Q: The target is a bacterial DUF4404 family protein: MSDDQLRQSLNELRSELERLKVEEALVRERLDALISGVETRLEKPEDTAHLQSLVQDLRQSISQFEVSHPRATGILNQIMVTLGNMGI

The starting antibody Fv, numbered sequentially along each chain, is: VH: QVQLVQSGAEVKKPGASVKVSCKASGYTFALYFMHWVRQAPGQGLEWIGYIMPDFDFIYYNQKFKNRVTMTRDTSTSTAYMELSRLRSEDTAVYYCARATSDYRTSVKYLDIWGQGTTLTVSS VL: DIQMTQSPSSLSASVGDRVTITCKASQSVYKFGNNRLNWYQQKPGKAPKLLIYAASTLQSGVPSRFSGSGSGTDFTLTISPVQAEDFATYYCQQLSTSSSTFGAGTKLELK

In silico complex, binder last:
């Protein structure tokens, strides 16, 4: 269930990457890095070494982009809630 | 022009450490993953790990996890890889490589490579 | 760990030939909706050069005589027709966010 929620959120983030303008390279690369972190969680659930940095990077990106990209940061917040429900 | 320029050849003894640098130019260094890959003489390519310079995303191949440290200096657009407790088996050419992705699929690939840094570990 | 088995280890060809190089993964590299499989060319003394990513997508500036196919565990690089500049070693790579493995390489030599 929580893994399915993460997979759905990844699909939503990828859709947001497609909607970004060419000049929005910072947002694109930050979202791509966060997608990579979530994919690692799904691919290797027993490897917890990077999970604290993933949560920190999620918070940083939400704070940085919440005004300019509210839909993308809304999805990031869903990911944070889902990870919290999983005990992270 | 996008390029990665690595530090020069190194000769080390077993038990020593080496720190290889990789200076990026022609693109925004902080926004792209940097990978490290090595190639022993006459052998194939072996992945060491990556760092995302703007985030704390660092991932090491388990084979090297206790001996490798990847760092960066964003003010000089330079990535570093340090390998400790060197053995003769660590003799190789070490490459840095920039990763980019197809933003629609998030598939990653290594599109720009440094020229390589030759490390020789011998008694 | 995903092991990547390339075959053949070497082959000889003439200019104008069609060549096929295969890469087999010990586990599927189809993850998150896409094949995480890339192909590189390396000439002696040089760094690798990207040819193909996502199994079949040609990198910008790479000639269309290079093509990739396959899915899951079985992948093929095809060069048709072979040109003089194509004599090199070719590597497949699986690349995920938590691991990467290269094949052992296939050396393409002039007959």
């Amino acid at each position: 269930m929580s893994d399915d929620q993460l997979r759905q959120s990844l699909n939503e983030l990828r859709s947001e990457l497609e909607r970004l303008k060419v000049e929005e390279a910072l947002v694109r690369e930050r979202l791509d890095a966060l997608i990579s972190g979530v994919e690692t969680r799904l691919e290797k659930p027993e490897d917890t070494a990077h999970l604290q940095s993933l949560v920190q990077d999620l918070r940083q990106s939400i704070s940085q982009f919440e005004v300019s990209h509210p839909r993308a940061t809304g999805i990031l917040n869903q990911i944070m809630v889902t990870l919290g429900n999983m005990g992270i | 022009q996008v390029q990665l320029v690595q530090s020069g050849a190194e000769v080390k003894k077993p038990g020593a450490s080496v720190k290889v640098s990789c200076k990026a130019s022609g693109y925004t260094f902080a926004l792209y993953f940097m990978h490290w890959v090595r190639q022993a003489p006459g052998q194939g390519l072996e992945w060491i790990g990556y760092i995302m310079p703007d985030f704390d995303f660092i991932y090491y191949n388990q084979k090297f996890k206790n001996r490798v440290t990847m760092t960066r200096d964003t003010s000089t657009s330079t990535a570093y890889m340090e390998l400790s407790r060197l053995r003769s088996e660590d003799t190789a050419v070490y490459y840095c490589a920039r990763a980019t992705s197809d933003y629609r699929t998030s598939v990653k690939y290594l599109d720009i490579w440094g020229q390589g840094t030759t490390l020789t570990v011998s008694s | 760990d995903i092991q990547m088995t390339q075959s053949p280890s070497s082959l000889s060809a003439s200019v104008g030939d069609r060549v096929t190089i295969t890469c087999k993964a010990s586990q599927s590299v189809y993850k998150f909706g896409n094949n995480r499989l890339n192909w590189y060319q390396q000439k002696p003394g040089k760094a690798p050069k990207l040819l193909i990513y996502a199994a079949s997508t040609l990198q910008s500036g790479v000639p269309s005589r290079f093509s990739g196919s396959g899915s899951g565990t079985d992948f093929t690089l095809t060069i048709s027709p072979v040109q003089a500049e194509d004599f090199a070693t070719y590597y497949c790579q699986q690349l995920s966010t938590s691991s990467s493995t290269f094949g052992a390489g296939t050396k393409l030599e002039l007959k």

A: All structures and binding effects here come from computation rather than measurement.

Q: What happens to binding in the VL S98R variant?

A: It likely goes down. Neither the start nor this CDR-L3 variant can be placed reliably on the target, so contacts offer no explanation. The start remains the baseline.

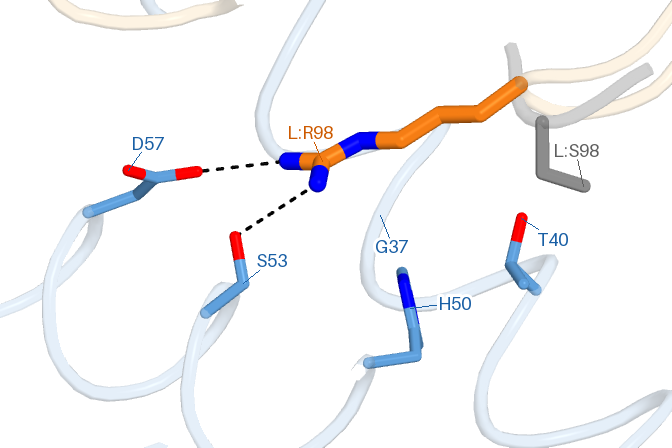
VL S98R near target T40 and H50, with the old binder overlaid on the new pose (old side chain gray, new orange, target residues blue). The close-ups each come from a single predicted structure, whose polar contacts are dashed; the text counts only contacts that most of the models share.

Q: How does VH Y103G with VH R104D stack up against the baseline?

A: Behind it in predicted binding. CDR-H3 loses an aromatic ring and reverses a charge, but neither design has a dependable pose, and the two effects can't be separated.

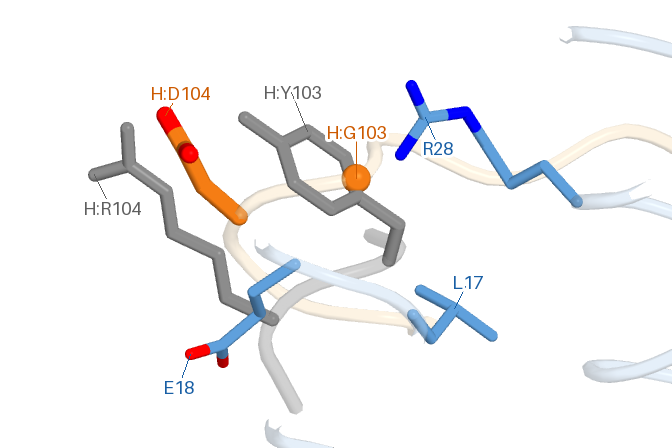
VH Y103G and R104D with target L17, E18 and R28.

Q: Would VH F57W hurt how the binder sticks?

A: No, it's predicted to help greatly. A defined pose appears, with this CDR-H2 tryptophan against target A33, G37, H50 and L54, hydrogen-bonding to S53 and D57. Its larger ring system probably covers this helical patch better and offers a hydrogen-bond donor that phenylalanine's ring lacks. This becomes the baseline.

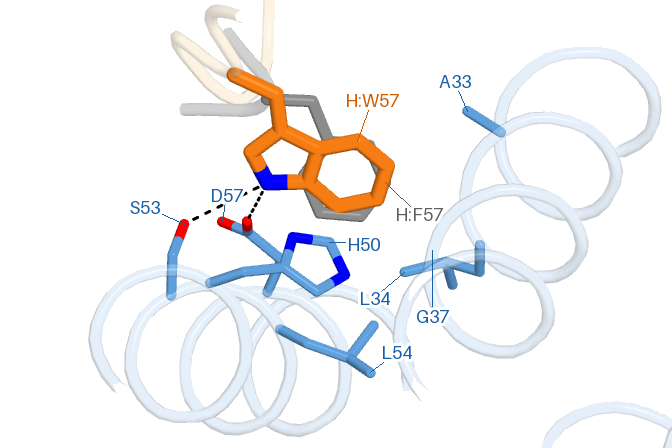
VH F57W with target A33, G37, H50, S53, L54 and D57.

Q: Does the VH W57L variant bind less well than the baseline?

A: Yes, far less well in the prediction, and the pose becomes uncertain. Leucine is hydrophobic too, so the patch seems to need more, perhaps tryptophan's breadth or its hydrogen bonding.

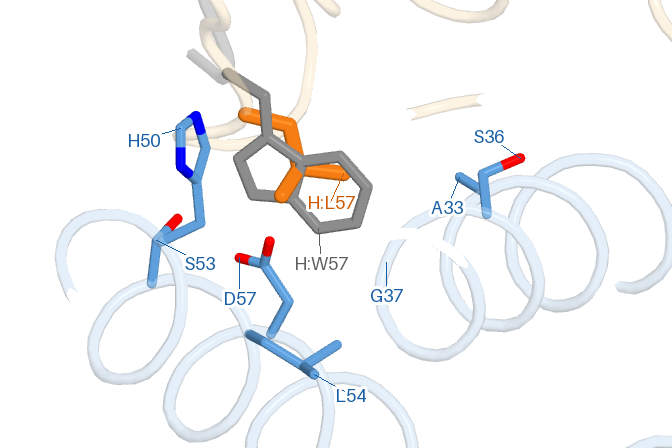
VH W57L with target A33, H50, L54 and D57.

Q: Do VH S101K and VH S106M together render the binder less effective?

A: Yes, it's expected to be much less effective. These CDR-H3 serines hydrogen-bond to target D32 and R14, respectively, and the variant has no reliable placement. Longer side chains may crowd those polar contacts, though either replacement could be responsible.

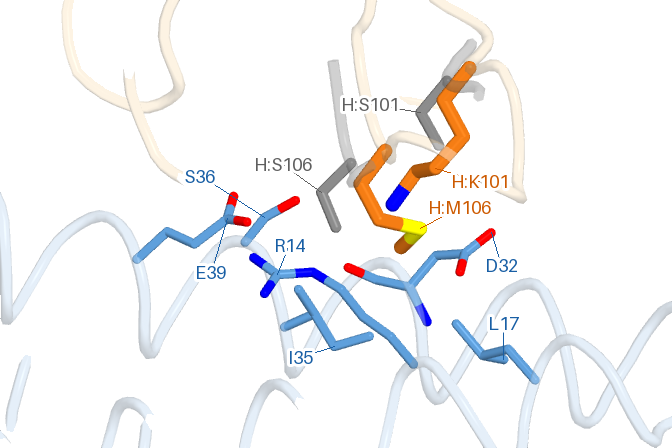
VH S101K and S106M with target R14, L17 and D32.

Q: Is binding preserved in the VH F55N variant?

A: No, predicted binding is reduced. The CDR-H2 phenylalanine rests against target R30, A33, L34 and D57, whereas asparagine reaches only D57, with a hydrogen bond. VH F33 also loses target A33, and VH W57 its bond to target D57. The new polar contact apparently can't replace the ring's packing.

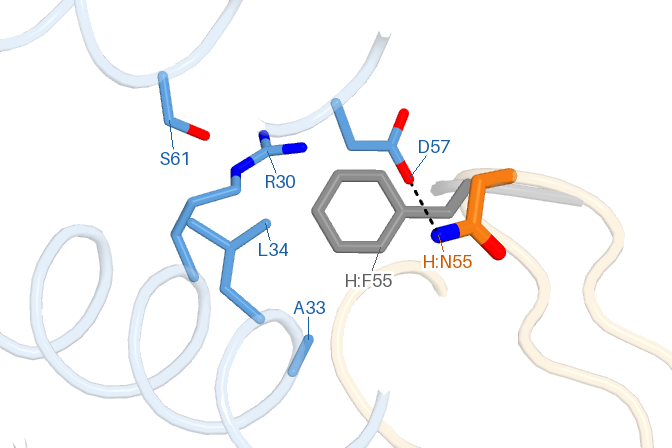
VH F55N with target R30, A33, L34 and D57.

Q: What happens to binding with VH S101D?

A: It likely goes up sharply, and this becomes the baseline. The contacts don't explain the gain: a hydrogen bond to target D32 gives way to neighboring negative charges, normally unfavorable. Elsewhere, VH W57 gains packing against target L34, while VH K108 and VL T97 lose their contacts with target S36.

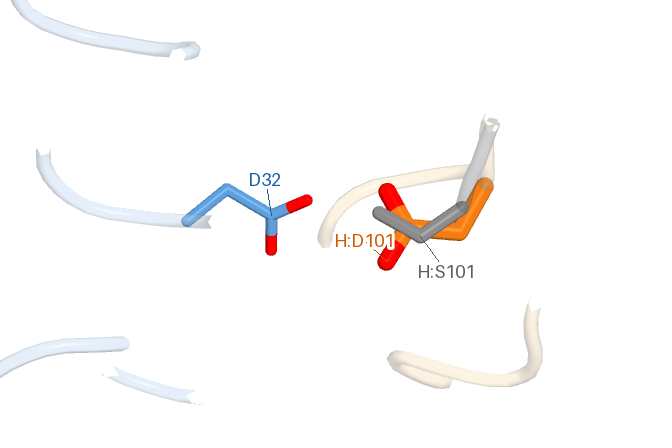
VH S101D with target D32.

Q: How does VL F32N compare with the baseline on binding?

A: Far behind it, as modelled. This CDR-L1 phenylalanine lies against target E39, L42 and E43, and with asparagine no clear pose emerges. A small amide probably can't cover the leucine and the glutamates' carbon stems as the ring does.

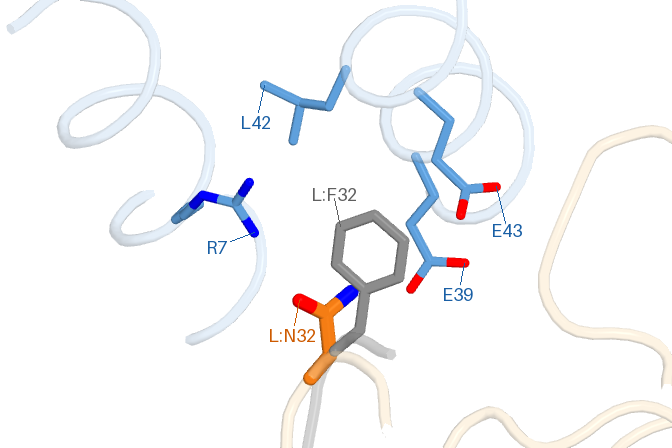
VL F32N overlaid on the earlier pose, with target E39, L42 and E43.

Q: Would VH F33V with VH W57N hurt binding?

A: Yes, the pair is predicted to hurt badly, leaving the pose unresolved. VH F33 in CDR-H1 contacts target A33 and S36, beside the tryptophan's patch. Removing both rings presumably strips away much of the packing, but the valine's share is unknown.

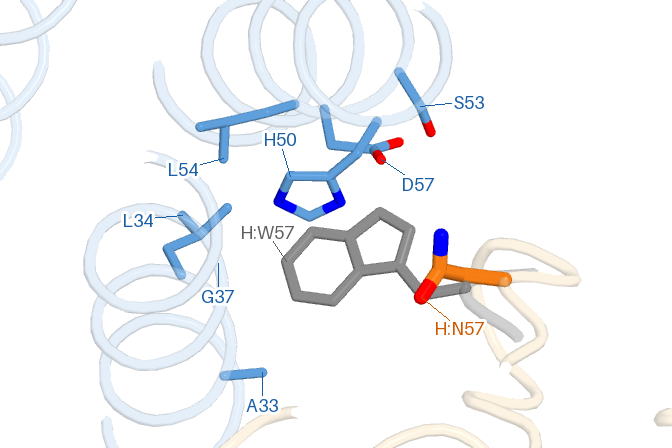
VH W57N overlaid on the earlier pose, with target A33, L34, H50 and D57.

Q: Does a variant with VH W57F and VH R104S bind less well?

A: Yes, much less well by prediction, with no settled pose. VH R104 in CDR-H3 only grazes target E18, while the tryptophan packs broadly and forms hydrogen bonds. Given the earlier result for VH F57W alone, reversing it is the likelier cause.

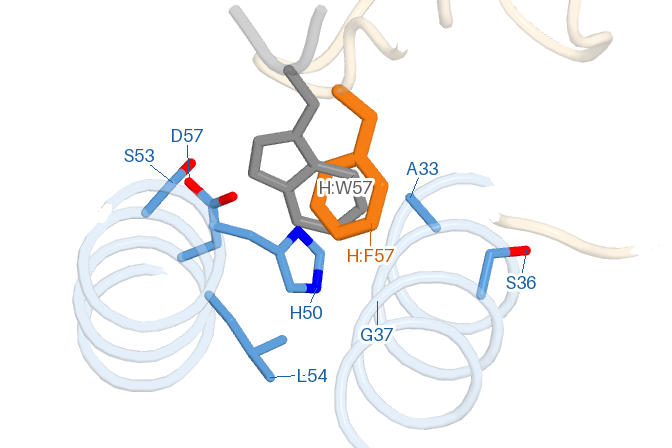
VH W57F with target A33, H50, S53 and D57.

Q: Does VL R36E make the binder less effective?

A: Yes, computed binding falls steeply. The CDR-L1 arginine forms a salt bridge with target E39, and the variant can't be placed with confidence. Glutamate plausibly turns that attraction into repulsion.

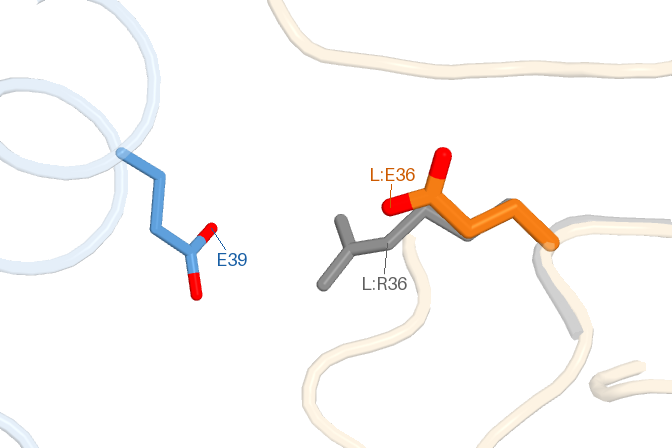
VL R36E overlaid on the earlier pose, with target E39.

Q: Is binding preserved with VH Y32I?

A: No, it's expected to drop. The CDR-H1 tyrosine leans on target E29, while isoleucine makes no lasting contact. VH W57 loses target L34, and VH Y59 loses target K44. New hydrogen bonds, from VH T28 to target E29 and from the VH F55 backbone to target S53, apparently don't compensate.

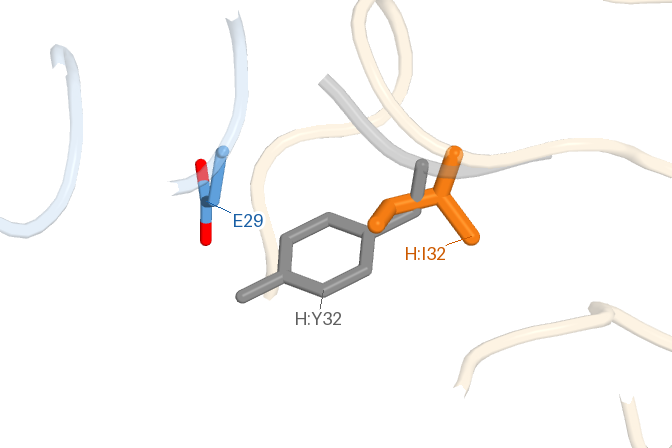
VH Y32I with target E29.

Q: What happens to binding in the VL F32Y variant?

A: It likely goes down a long way. Adding just a hydroxyl to the ring beside target E39, L42 and E43 leaves no trustworthy pose. Since asparagine also fares poorly, the site may want a snug, wholly nonpolar ring.

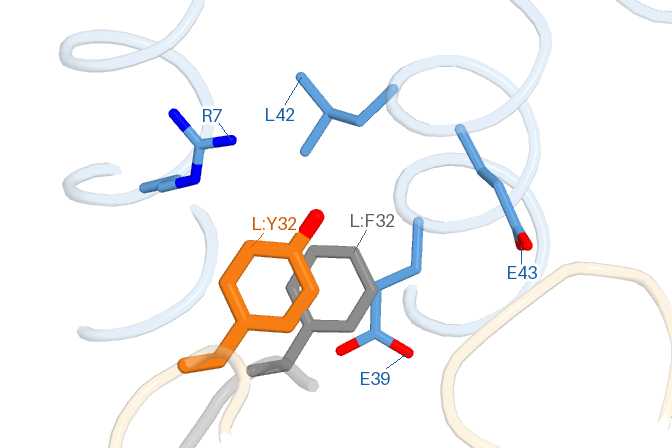
VL F32Y with target R7, E39, L42 and E43.

Q: How does VH Y59M with VL T97A stack up against the baseline?

A: Ahead of it in predicted binding, so both carry forward. In CDR-H2, methionine keeps tyrosine's contact with target K44 but gives up T40 and a hydrogen bond to D47. In CDR-L3, alanine still nestles against target E39 and T40, and hydrogen bonds to T40 and E43 now involve backbone.

VL S96 and S98 gain hydrogen bonds to target E43, and VL F32 reaches target R7. The VL loops may be settling closer, though neither replacement can take sole credit.

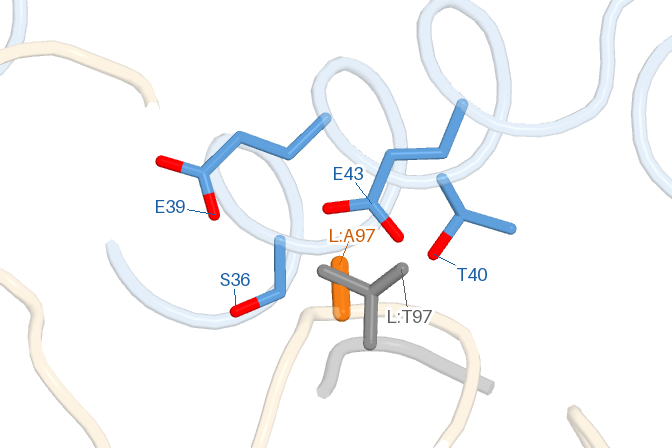
VL T97A with target S36, E39, T40 and E43.

Q: Would VH D54G with VL S96G hurt how the binder sticks?

A: Yes, a large loss is predicted. VH D54 in CDR-H2 makes a salt bridge with target R30, and VL S96 in CDR-L3 hydrogen-bonds to target E43. Glycines remove both side chains and may loosen the loops. The pose becomes uncertain, and the effects can't be separated.

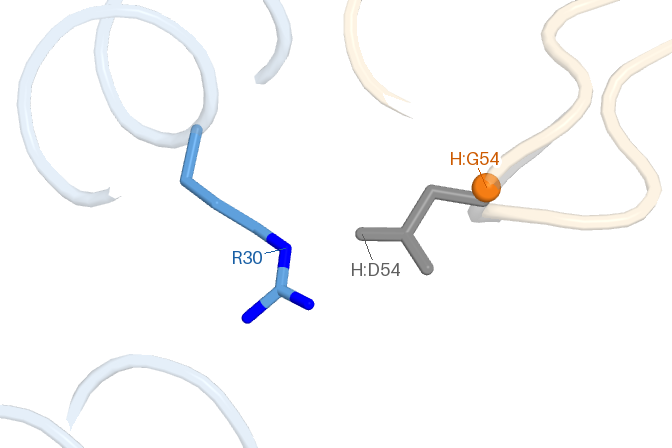
VH D54G overlaid on the earlier pose, with target R30.

Q: Does the VL S98A variant bind less well than the baseline?

A: Yes, far less well, as computed. Alanine keeps the backbone hydrogen bond to target E43 and the packing against E43 and K44, but loses serine's other bond to E43. Farther away, VH Y103 loses packing against target E29, and VH R104 against target E18. The hydroxyl may help seat the whole Fv.

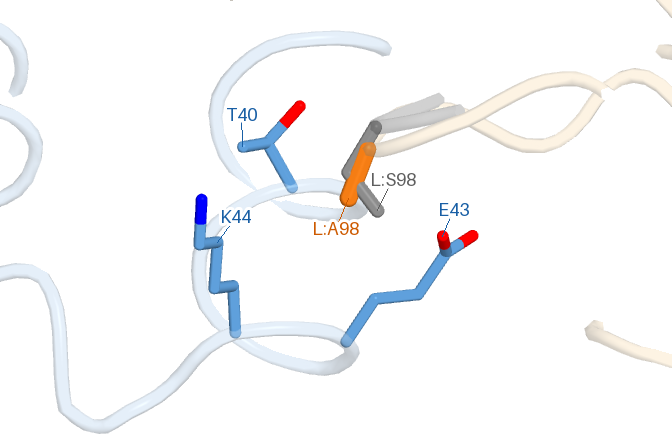
VL S98A with target T40, E43 and K44.

Q: Do VH Y32Q and VH Y103D render the binder less effective?

A: Yes, much less effective in the model, with no dependable pose. Both tyrosines touch and hydrogen-bond to target E29, and VH Y103 also covers target L17, R28 and D32. Losing the rings and placing aspartate near those acids could each contribute.

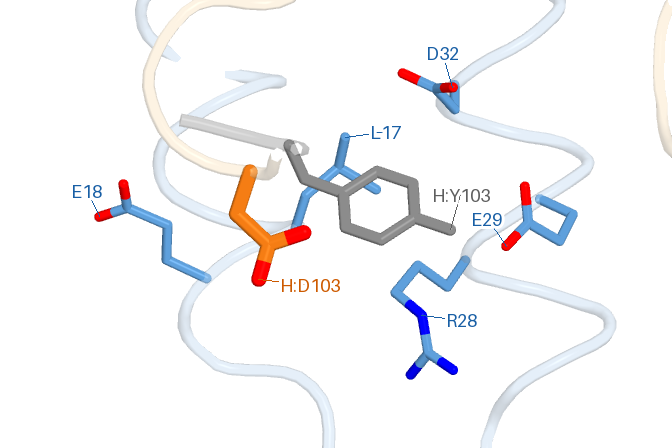
VH Y103D overlaid on the earlier pose, with target L17, R28, E29 and D32.

Q: Which variant ranks highest overall?

A: The one carrying VH F57W, VH Y59M, VH S101D and VL T97A, which has a confidently modelled interface and is predicted to bind far better than the start. Its sequence is: VH: QVQLVQSGAEVKKPGASVKVSCKASGYTFALYFMHWVRQAPGQGLEWIGYIMPDFDWIMYNQKFKNRVTMTRDTSTSTAYMELSRLRSEDTAVYYCARATDDYRTSVKYLDIWGQGTTLTVSS VL: DIQMTQSPSSLSASVGDRVTITCKASQSVYKFGNNRLNWYQQKPGKAPKLLIYAASTLQSGVPSRFSGSGSGTDFTLTISPVQAEDFATYYCQQLSASSSTFGAGTKLELK

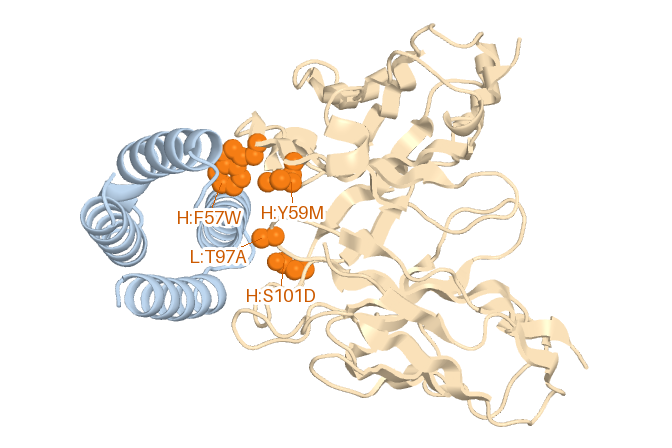
The final complex, with the target pale blue, the binder pale orange and side chains differing from the start as orange spheres.

Q: What does this target want from a binder?

A: The predictions favor aromatic packing along its helices: above all tryptophan at VH 57, with phenylalanines at VH 55 and VL 32 and tyrosine at VH 32. They also favor polar partners for its glutamates, VL R36 for target E39 and the VL S98 hydroxyl for target E43. Aspartate is preferred at VH 101 for unclear reasons, and VH M59 and VL A97 are favored as a pair.

The rings of VH F33 and Y103, the acidic VH D54, and the serines at VH 106 and VL 96 look worth keeping, though the evidence comes from paired replacements. The predictions argue against shrinking the central rings, adding polarity at VL 32, reversing the charge at VL 36 or removing the hydroxyl at VL 98.